# Shaping a nanobody against phosphoglycerate mutase

A tryptophan on one of the target's helices offers a broad aromatic face, and the starting nanobody rests against it with all three of its binding loops (CDRs). The target is the 2,3-diphosphoglycerate-dependent phosphoglycerate mutase of Lysinibacillus. All structures and binding changes described here are a computer model's predictions, not observations.

Target sequence: MDNTVIVRLMRHAPTKENLEKRYLGWTDAALADISKLSIVDKNVMKVYGSDLRRCRETAAHYFPNATYITDWRLRESNFGEFEGKTYEELKSDHRYCAWLDNPVLSPPPNGEGFAAFCQRVKEGFSALPRDEDDYYVVAHGGVIRALLVEFAPVEQPFWTYNVPHDKMFTLTFSRKAWEEGNRCMSLLEEPIMEKPTML

Starting nanobody: QVQLQESGGGLVQPGGSLRLSCAASGRLDGAILASWFRQAPGKEREFVAVAFRSTGNTFYADSVQGRFTVSRDDAKNTVYLQMNSLKPEDTAVYYCAIRLGLWSYGDDDYWGQGTQVTVSA

Co-folded model of the target and the binder:
Amino acid sequence: MDNTVIVRLMRHAPTKENLEKRYLGWTDAALADISKLSIVDKNVMKVYGSDLRRCRETAAHYFPNATYITDWRLRESNFGEFEGKTYEELKSDHRYCAWLDNPVLSPPPNGEGFAAFCQRVKEGFSALPRDEDDYYVVAHGGVIRALLVEFAPVEQPFWTYNVPHDKMFTLTFSRKAWEEGNRCMSLLEEPIMEKPTML
Amino acid sequence: QVQLQESGGGLVQPGGSLRLSCAASGRLDGAILASWFRQAPGKEREFVAVAFRSTGNTFYADSVQGRFTVSRDDAKNTVYLQMNSLKPEDTAVYYCAIRLGLWSYGDDDYWGQGTQVTVSA
Repeated sequence: MDNTVIVRLMRHAPTKENLEKRYLGWTDAALADISKLSIVDKNVMKVYGSDLRRCRETAAHYFPNATYITDWRLRESNFGEFEGKTYEELKSDHRYCAWLDNPVLSPPPNGEGFAAFCQRVKEGFSALPRDEDDYYVVAHGGVIRALLVEFAPVEQPFWTYNVPHDKMFTLTFSRKAWEEGNRCMSLLEEPIMEKPTML
Repeated sequence: QVQLQESGGGLVQPGGSLRLSCAASGRLDGAILASWFRQAPGKEREFVAVAFRSTGNTFYADSVQGRFTVSRDDAKNTVYLQMNSLKPEDTAVYYCAIRLGLWSYGDDDYWGQGTQVTVSA
């Protein structure tokens, strides 16, 4: 059977904290303006994603008829003591400067280390059921970057990916690659709001 | 608010060199990443190189590894791309980009307008 598996990754819609350029990890913020959200696809019946409020609200608006199945391992990185703060508020903090200079080895105070973050994201994604042909995933900017490092057709550094709120990342796997946890055959980036739905 | 302007593009023979510059209107020292991308006619934009705020922490696309060097001078608010051993397939518009913050809140990559590099005999 020449079966492919399609995985569609989406970042949640913006929060007020995103618009104000504040770090937002495990702090459970709401979406900034749900009135601007459109239905993406009313025929999608199952969506996976982060258990954080901003992902739940995004999934409910984009996919109004879907059951939303959560996994905490798909949460954004925990930024610890930097949560809710801006660059300007943090720029004189030596621990913040150390983190910016070496994010892999210098985690945010009381936050999550980079390796631990990437590992739990991979585990959460790997826990998805393997017998489906289509997956819709609503998660976070860091989560999508971590997944693209592991599963995009060509490996690129984590920090090179641009993951805006209005972009969908569509990964096409062979059935074998999907079942074995290997890289996809192709990656397509496309606007989320491309296909408004009429009831 | 940061505005970026690339310069240093032009026509060069195969095997030649060019140095691209990207001048930032705001302070560059708040940028976690300074990157170069390129787009050839009819192709999608592709990653070329990235420099972190830390000295010596750089990454390159396989196609340019060993030939291109990215650097940044935060005191001059400038990002550079030294391009050596140029090939016809390096022909593209080259874009400078910066990203504020480590995990990019709002995904506000600031982009330049691009500079043309043409490698032909």

Numbering runs sequentially along each chain, without an antibody scheme. The tryptophan is the target's W159. Every mutation is in the nanobody, and each mutant is compared with its parent, the best design so far.

## 1. Beside the tryptophan

F52 in CDR2 packs on target W159. In CDR3, R99 hydrogen-bonds to the backbone of target W159 and Y161, close to the like-charged R145, while D109 grazes target N162. What do F52Y, R99L and D109F do?

Predicted binding hardly changes, so the parent stays. L99 packs on W159 and F109 on N162, but Y52 only brushes target P157, and the nanobody's D107 loses its salt bridge to R145. Gains and losses may cancel.

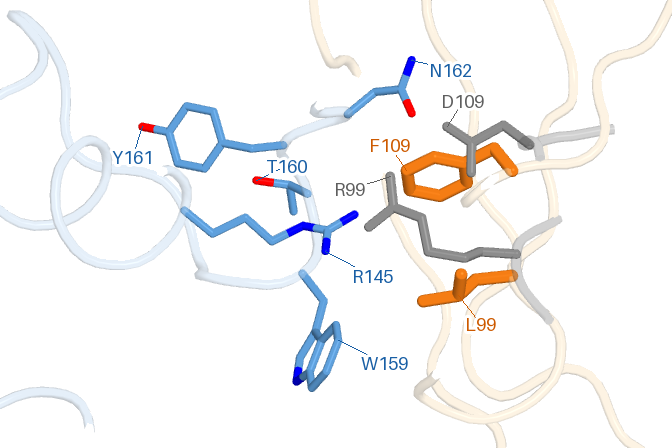
R99L and D109F near target R145, W159 and N162, with old side chains gray, new ones orange and target residues blue. Here and below, any dashes link polar atoms that lie close in one sampled model; some don't hold up in repeat predictions, and the text doesn't count them.

## 2. Polar side chains in CDR3

L102 nestles against target W99, L100, P103 and W159, Y105 packs on target K21 and F79, and D107 pairs with target R11 and R145. How do L102D, Y105Q and D107T fare?

The mutant underperforms in silico and has no reliable pose. Putting a carboxylate among greasy side chains is a plausible cost, as is losing the salt bridges.

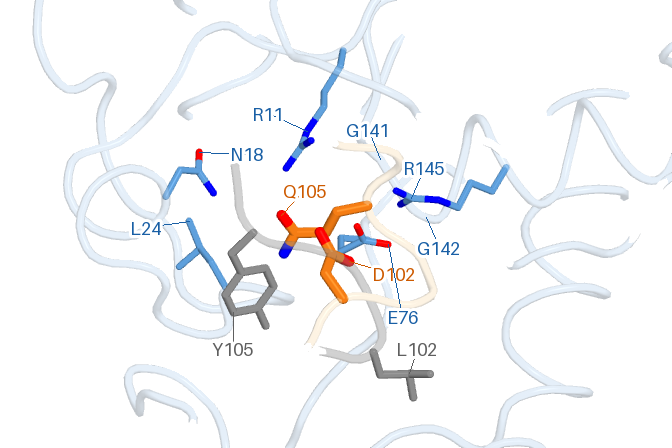
Y105Q and L102D, laid onto the parent's pose, near target R11, E76 and R145.

## 3. Two small residues

S54 in CDR2 hydrogen-bonds to the backbone of target D101, and G106 in CDR3 skims target R11. What follows from S54A and G106D?

The two designs are about level in silico, and the parent is kept. A54 packs on D101, and D106 forms a salt bridge with target R145. The new charge pair may only offset the lost hydrogen bond.

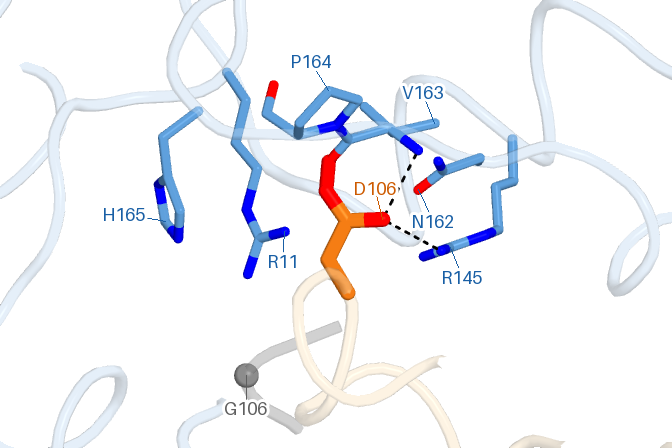
G106D near target R11, R145 and H165, with the parent laid onto the new pose.

## 4. Rings in CDR1

D29 and G30 lie at the fringe of target Y87, and L33 packs on target W159. How does the loop take D29N, G30F and L33F?

This is a poorer predicted binder. Its pose is too uncertain to supply an explanation, though two new rings could crowd the loop.

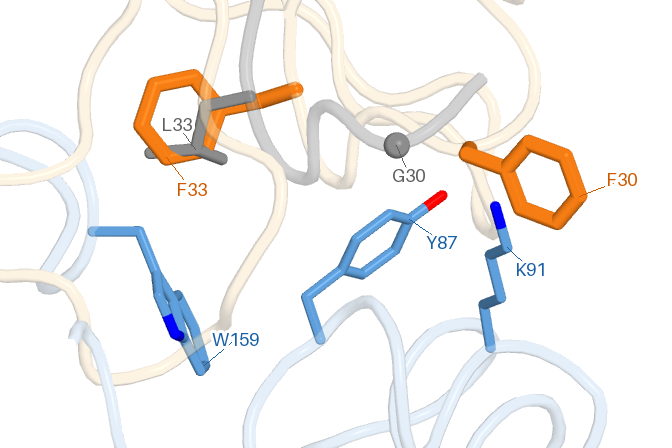
G30F and L33F near target Y87, K91 and W159.

## 5. Moving a hydroxyl

F52 rests on target W159, R99 bonds to the target backbone there, and Y105 covers target K21 and F79. What comes of F52Y, R99L and Y105S?

The mutant underperforms in silico, with no dependable pose. The first two mutations were tolerated alongside D109F, so losing the ring at 105 may matter in this combination.

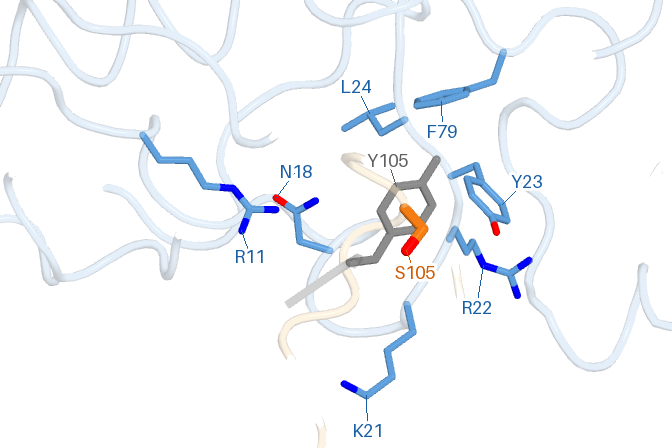
Y105S near target K21, Y23 and F79.

## 6. Flexible chains in CDR3

L102 fills the patch between target W99 and W159, Y105 lies on target K21 and F79, and D109 just reaches target N162. What about L102M, Y105M and D109K?

Predicted binding holds steady, and the parent remains. M102 keeps leucine's contacts and adds packing on target Y23, M105 moves to target Y23, T86 and Y87, and K109 bonds to the backbone of target T160. Methionine probably suits 102 because it is similarly nonpolar.

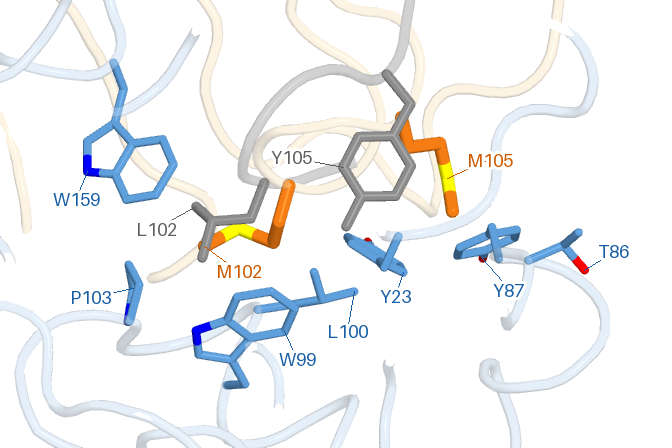
L102M and Y105M near target Y23, Y87, W99 and W159.

## 7. Leucine with serine

R99 again starts on the backbone of target W159 and Y161, and Y105 on target K21 and F79. What do R99L and Y105S do with F52 left alone?

The mutant roughly matches the parent in silico and is not adopted. The pose shifts: L99 makes no lasting contact, S105 hydrogen-bonds to target R11 and the V163 backbone, and the nanobody's D107 loses its salt bridges. Only F52Y separates this from mutant 5, so that hydroxyl appears costly in this background.

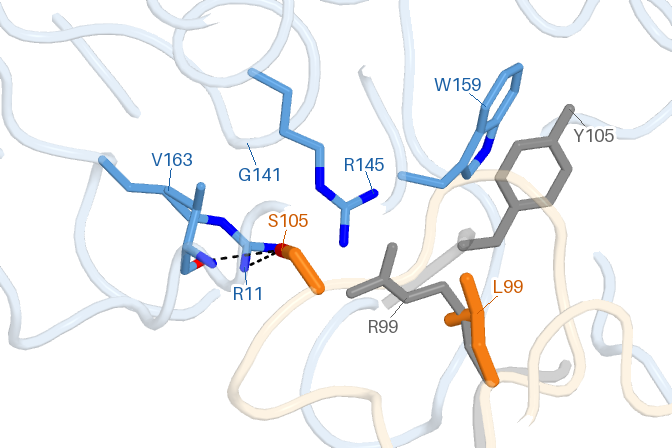
Y105S and R99L near target R11, W159 and V163, with the parent laid onto the new pose.

## 8. Two phenylalanines

W103 in CDR3 occupies a pocket of target S77, F79, W99, F114 and F158, while D109 barely meets target N162. How do W103F and D109F compare?

The mutant outperforms in silico and becomes the parent. F103 keeps the pocket contacts, adds target F117 and bonds through its backbone to target R145, while F109 packs on target T160. The nanobody's D108 loses its salt bridge to target K21. The smaller ring may fit the aromatic pocket more easily, but either mutation could be responsible.

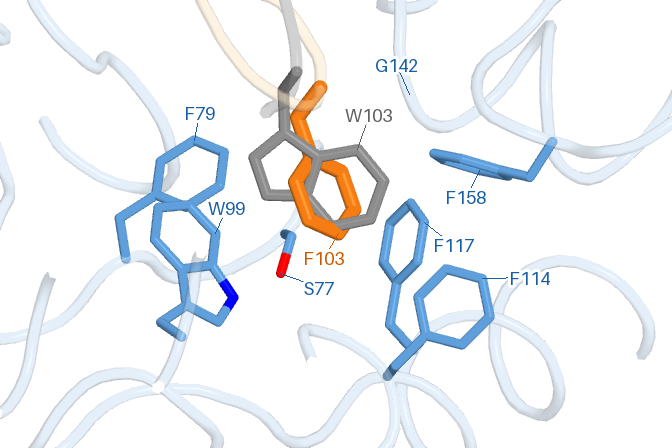
W103F among target F79, W99, F114, F117 and F158.

## 9. Larger residues in each loop

I32 in CDR1 packs on target L100, S54 hydrogen-bonds to target D101, and G106 has no stable partner. What happens with I32F, S54R and G106V?

The result is a better predicted binder, and all three mutations carry forward. F32 spans target L100, P103 and W159, R54 packs on D101, and V106 reaches target H165. Wider nonpolar coverage is a likely reason, although no mutation is tested alone.

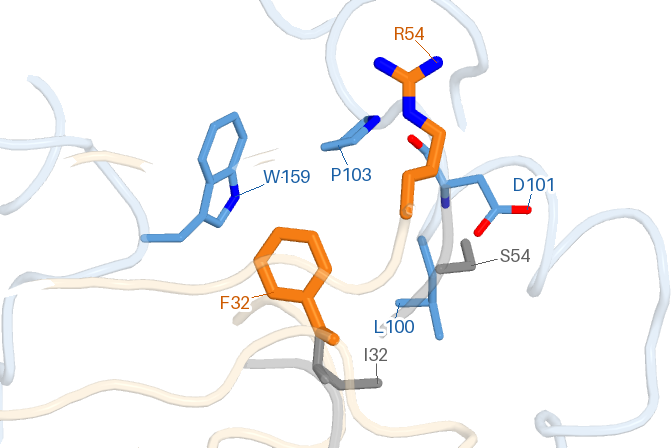
I32F and S54R near target L100, D101, P103 and W159.

## 10. Branched chains at 30 and 99

The backbone of G30 hydrogen-bonds to target Y87, and R99 still holds the backbone of target W159 and Y161. How does this parent respond to G30I and R99L?

The mutant underperforms in silico by a wide margin. I30 packs on Y87 without the hydrogen bond, and L99 scarcely reaches W159. Losing both polar attachments may outweigh a new salt bridge from the nanobody's R54 to target D101.

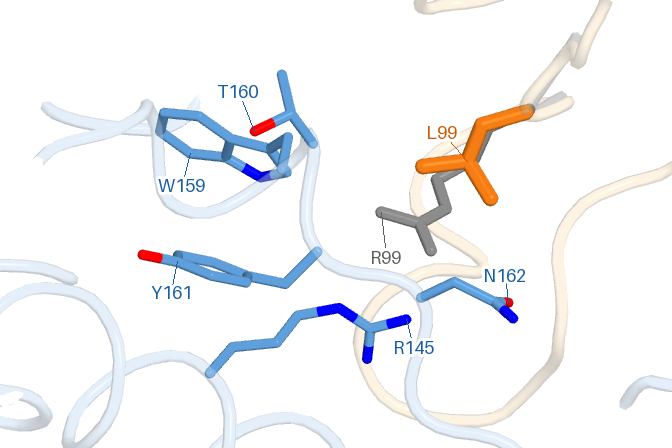
R99L near target R145, W159 and Y161.

## 11. Branched chains at 30 and 104

G30 bonds to target Y87, and S104 in CDR3 hydrogen-bonds to target E76. What is the effect of G30I with S104L?

This mutant is a poorer predicted binder. I30 keeps the backbone bond this time, while L104 packs on target R22, Y23 and Y87. Leucine cannot replace serine's bond to the E76 carboxylate, which may explain the drop.

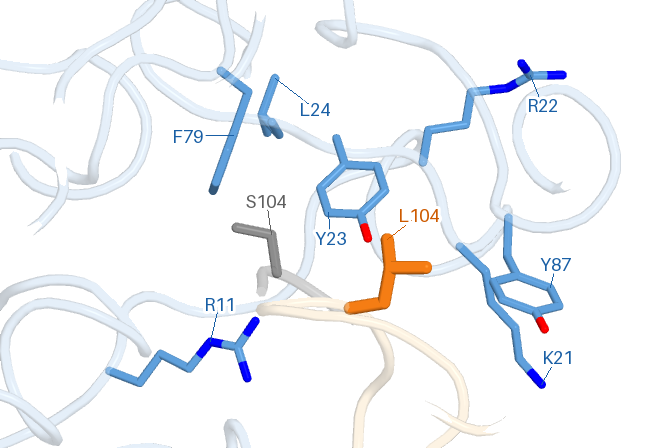
S104L near target R22, Y23 and Y87.

## 12. Added bulk in CDR1 and CDR3

A31 brushes target Y87, G101 lightly touches target Y23, Y87, Y96 and L100, and S104 bonds to target E76. Where do A31I, G101V and S104L lead?

They underperform in silico. I31 finds no steady partner, V101 packs on target Y87 and L100, and L104 on target W99 and L100. The nanobody's L102 loses its backbone bond to target Y23 and its packing on W99, suggesting that the bulk displaces the loop.

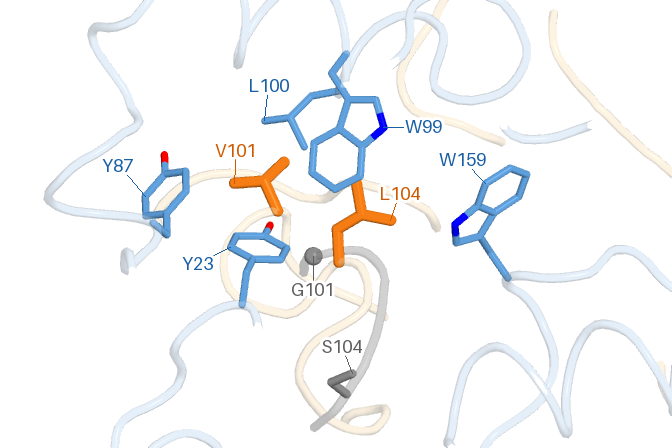
S104L and G101V near target Y23, Y87, W99 and L100, with the parent laid onto the new pose.

## 13. Two leucines

R99 bonds to the backbone of target W159 and Y161, and S104 to target E76. What if R99L and S104L come together?

The parent remains the better predicted binder. L99 only skims W159, while L104 packs on target R145 and bonds through its backbone to target R11. Leucine at 104 settles somewhere different in each mutant, apparently never making up for the E76 bond.

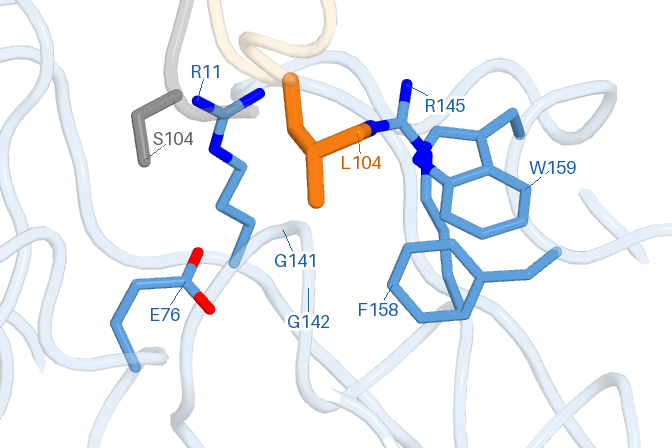
S104L near target R11, E76 and R145.

## 14. Aliphatic residues at 99 and 101

R99 reaches the target backbone at W159 and Y161, and G101 sits loosely by target Y87 and L100. How do R99L and G101V turn out?

The mutant underperforms in silico. L99 hardly contacts W159, and V101 packs on Y87, but the nanobody's L100 loses Y87 and its F32 loses target L100. Valine may be nudging its neighbours aside.

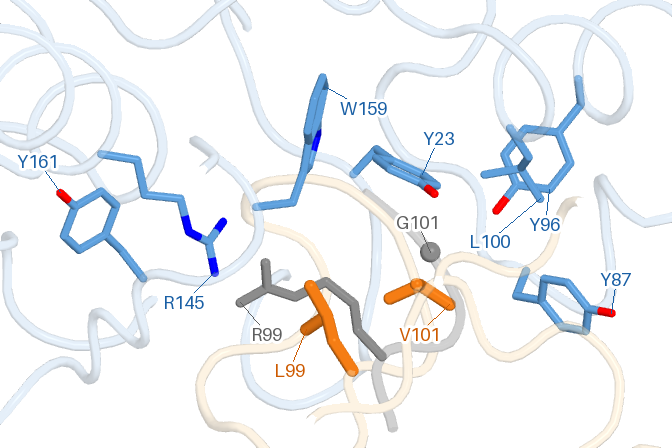
R99L and G101V near target Y87, L100, W159 and Y161.

## 15. The late CDR3 aromatics

Y105 now packs on target K21 and Y23 and bonds through its backbone to target R11. F109 lies on target T160 and N162, and Y110 hydrogen-bonds to K21. What do Y105A, F109Y and Y110L bring?

They give a poorer predicted binder. Y109 adds a bond to the T160 backbone, but A105 retains only Y23 and L110 loses steady contact. Releasing K21 from both tyrosines may be the cost.

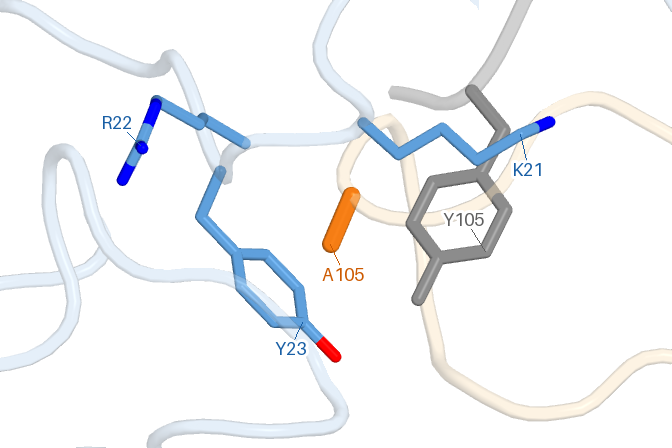
Y105A near target K21, R22 and Y23, with the parent laid onto the new pose.

## The resulting design

Mutant 9 is the best overall, carrying I32F, S54R, W103F, G106V and D109F. It is a far better predicted binder than the start, with a moderately confident interface.

Final nanobody: QVQLQESGGGLVQPGGSLRLSCAASGRLDGAFLASWFRQAPGKEREFVAVAFRRTGNTFYADSVQGRFTVSRDDAKNTVYLQMNSLKPEDTAVYYCAIRLGLFSYVDDFYWGQGTQVTVSA

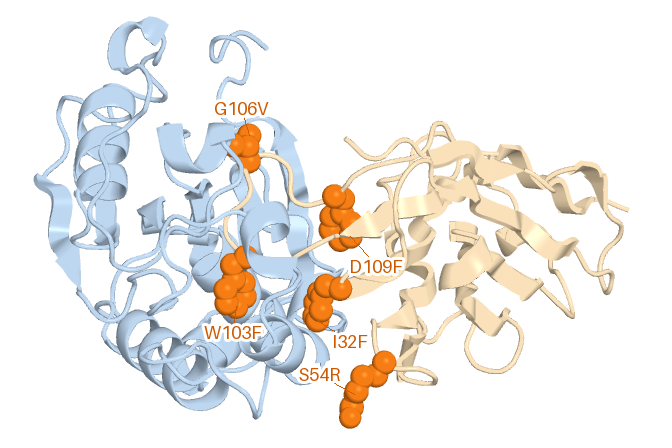
The final complex, with the target pale blue, the nanobody pale orange and side chains that differ from the start as orange spheres.

## What this target wants

The predictions favor a nonpolar core. Phenylalanine at nanobody position 103 fills the pocket of target F79, W99 and F158, while F32 and L102 cover target L100, P103 and W159. Methionine also appears acceptable at 102. The nanobody's L33 and F52 complete the packing on W159, and its V106 and F109 extend to target H165 and T160.

Around that core, they favor polar partners: nanobody R53 for target D101, S104 for E76, D108 for R145 and Y110 for K21. R99 is worth keeping for its bonds to the target backbone, despite the nearby positive charge. Leucine there is tolerated in some early mutants but accompanies a predicted loss every time in the improved parent.

The models disfavor combinations that put charge at 102, bulk at 30 or 101, or leucine at 104, or that strip both tyrosines from 105 and 110. Because mutations always come in groups, these cautions remain inferences.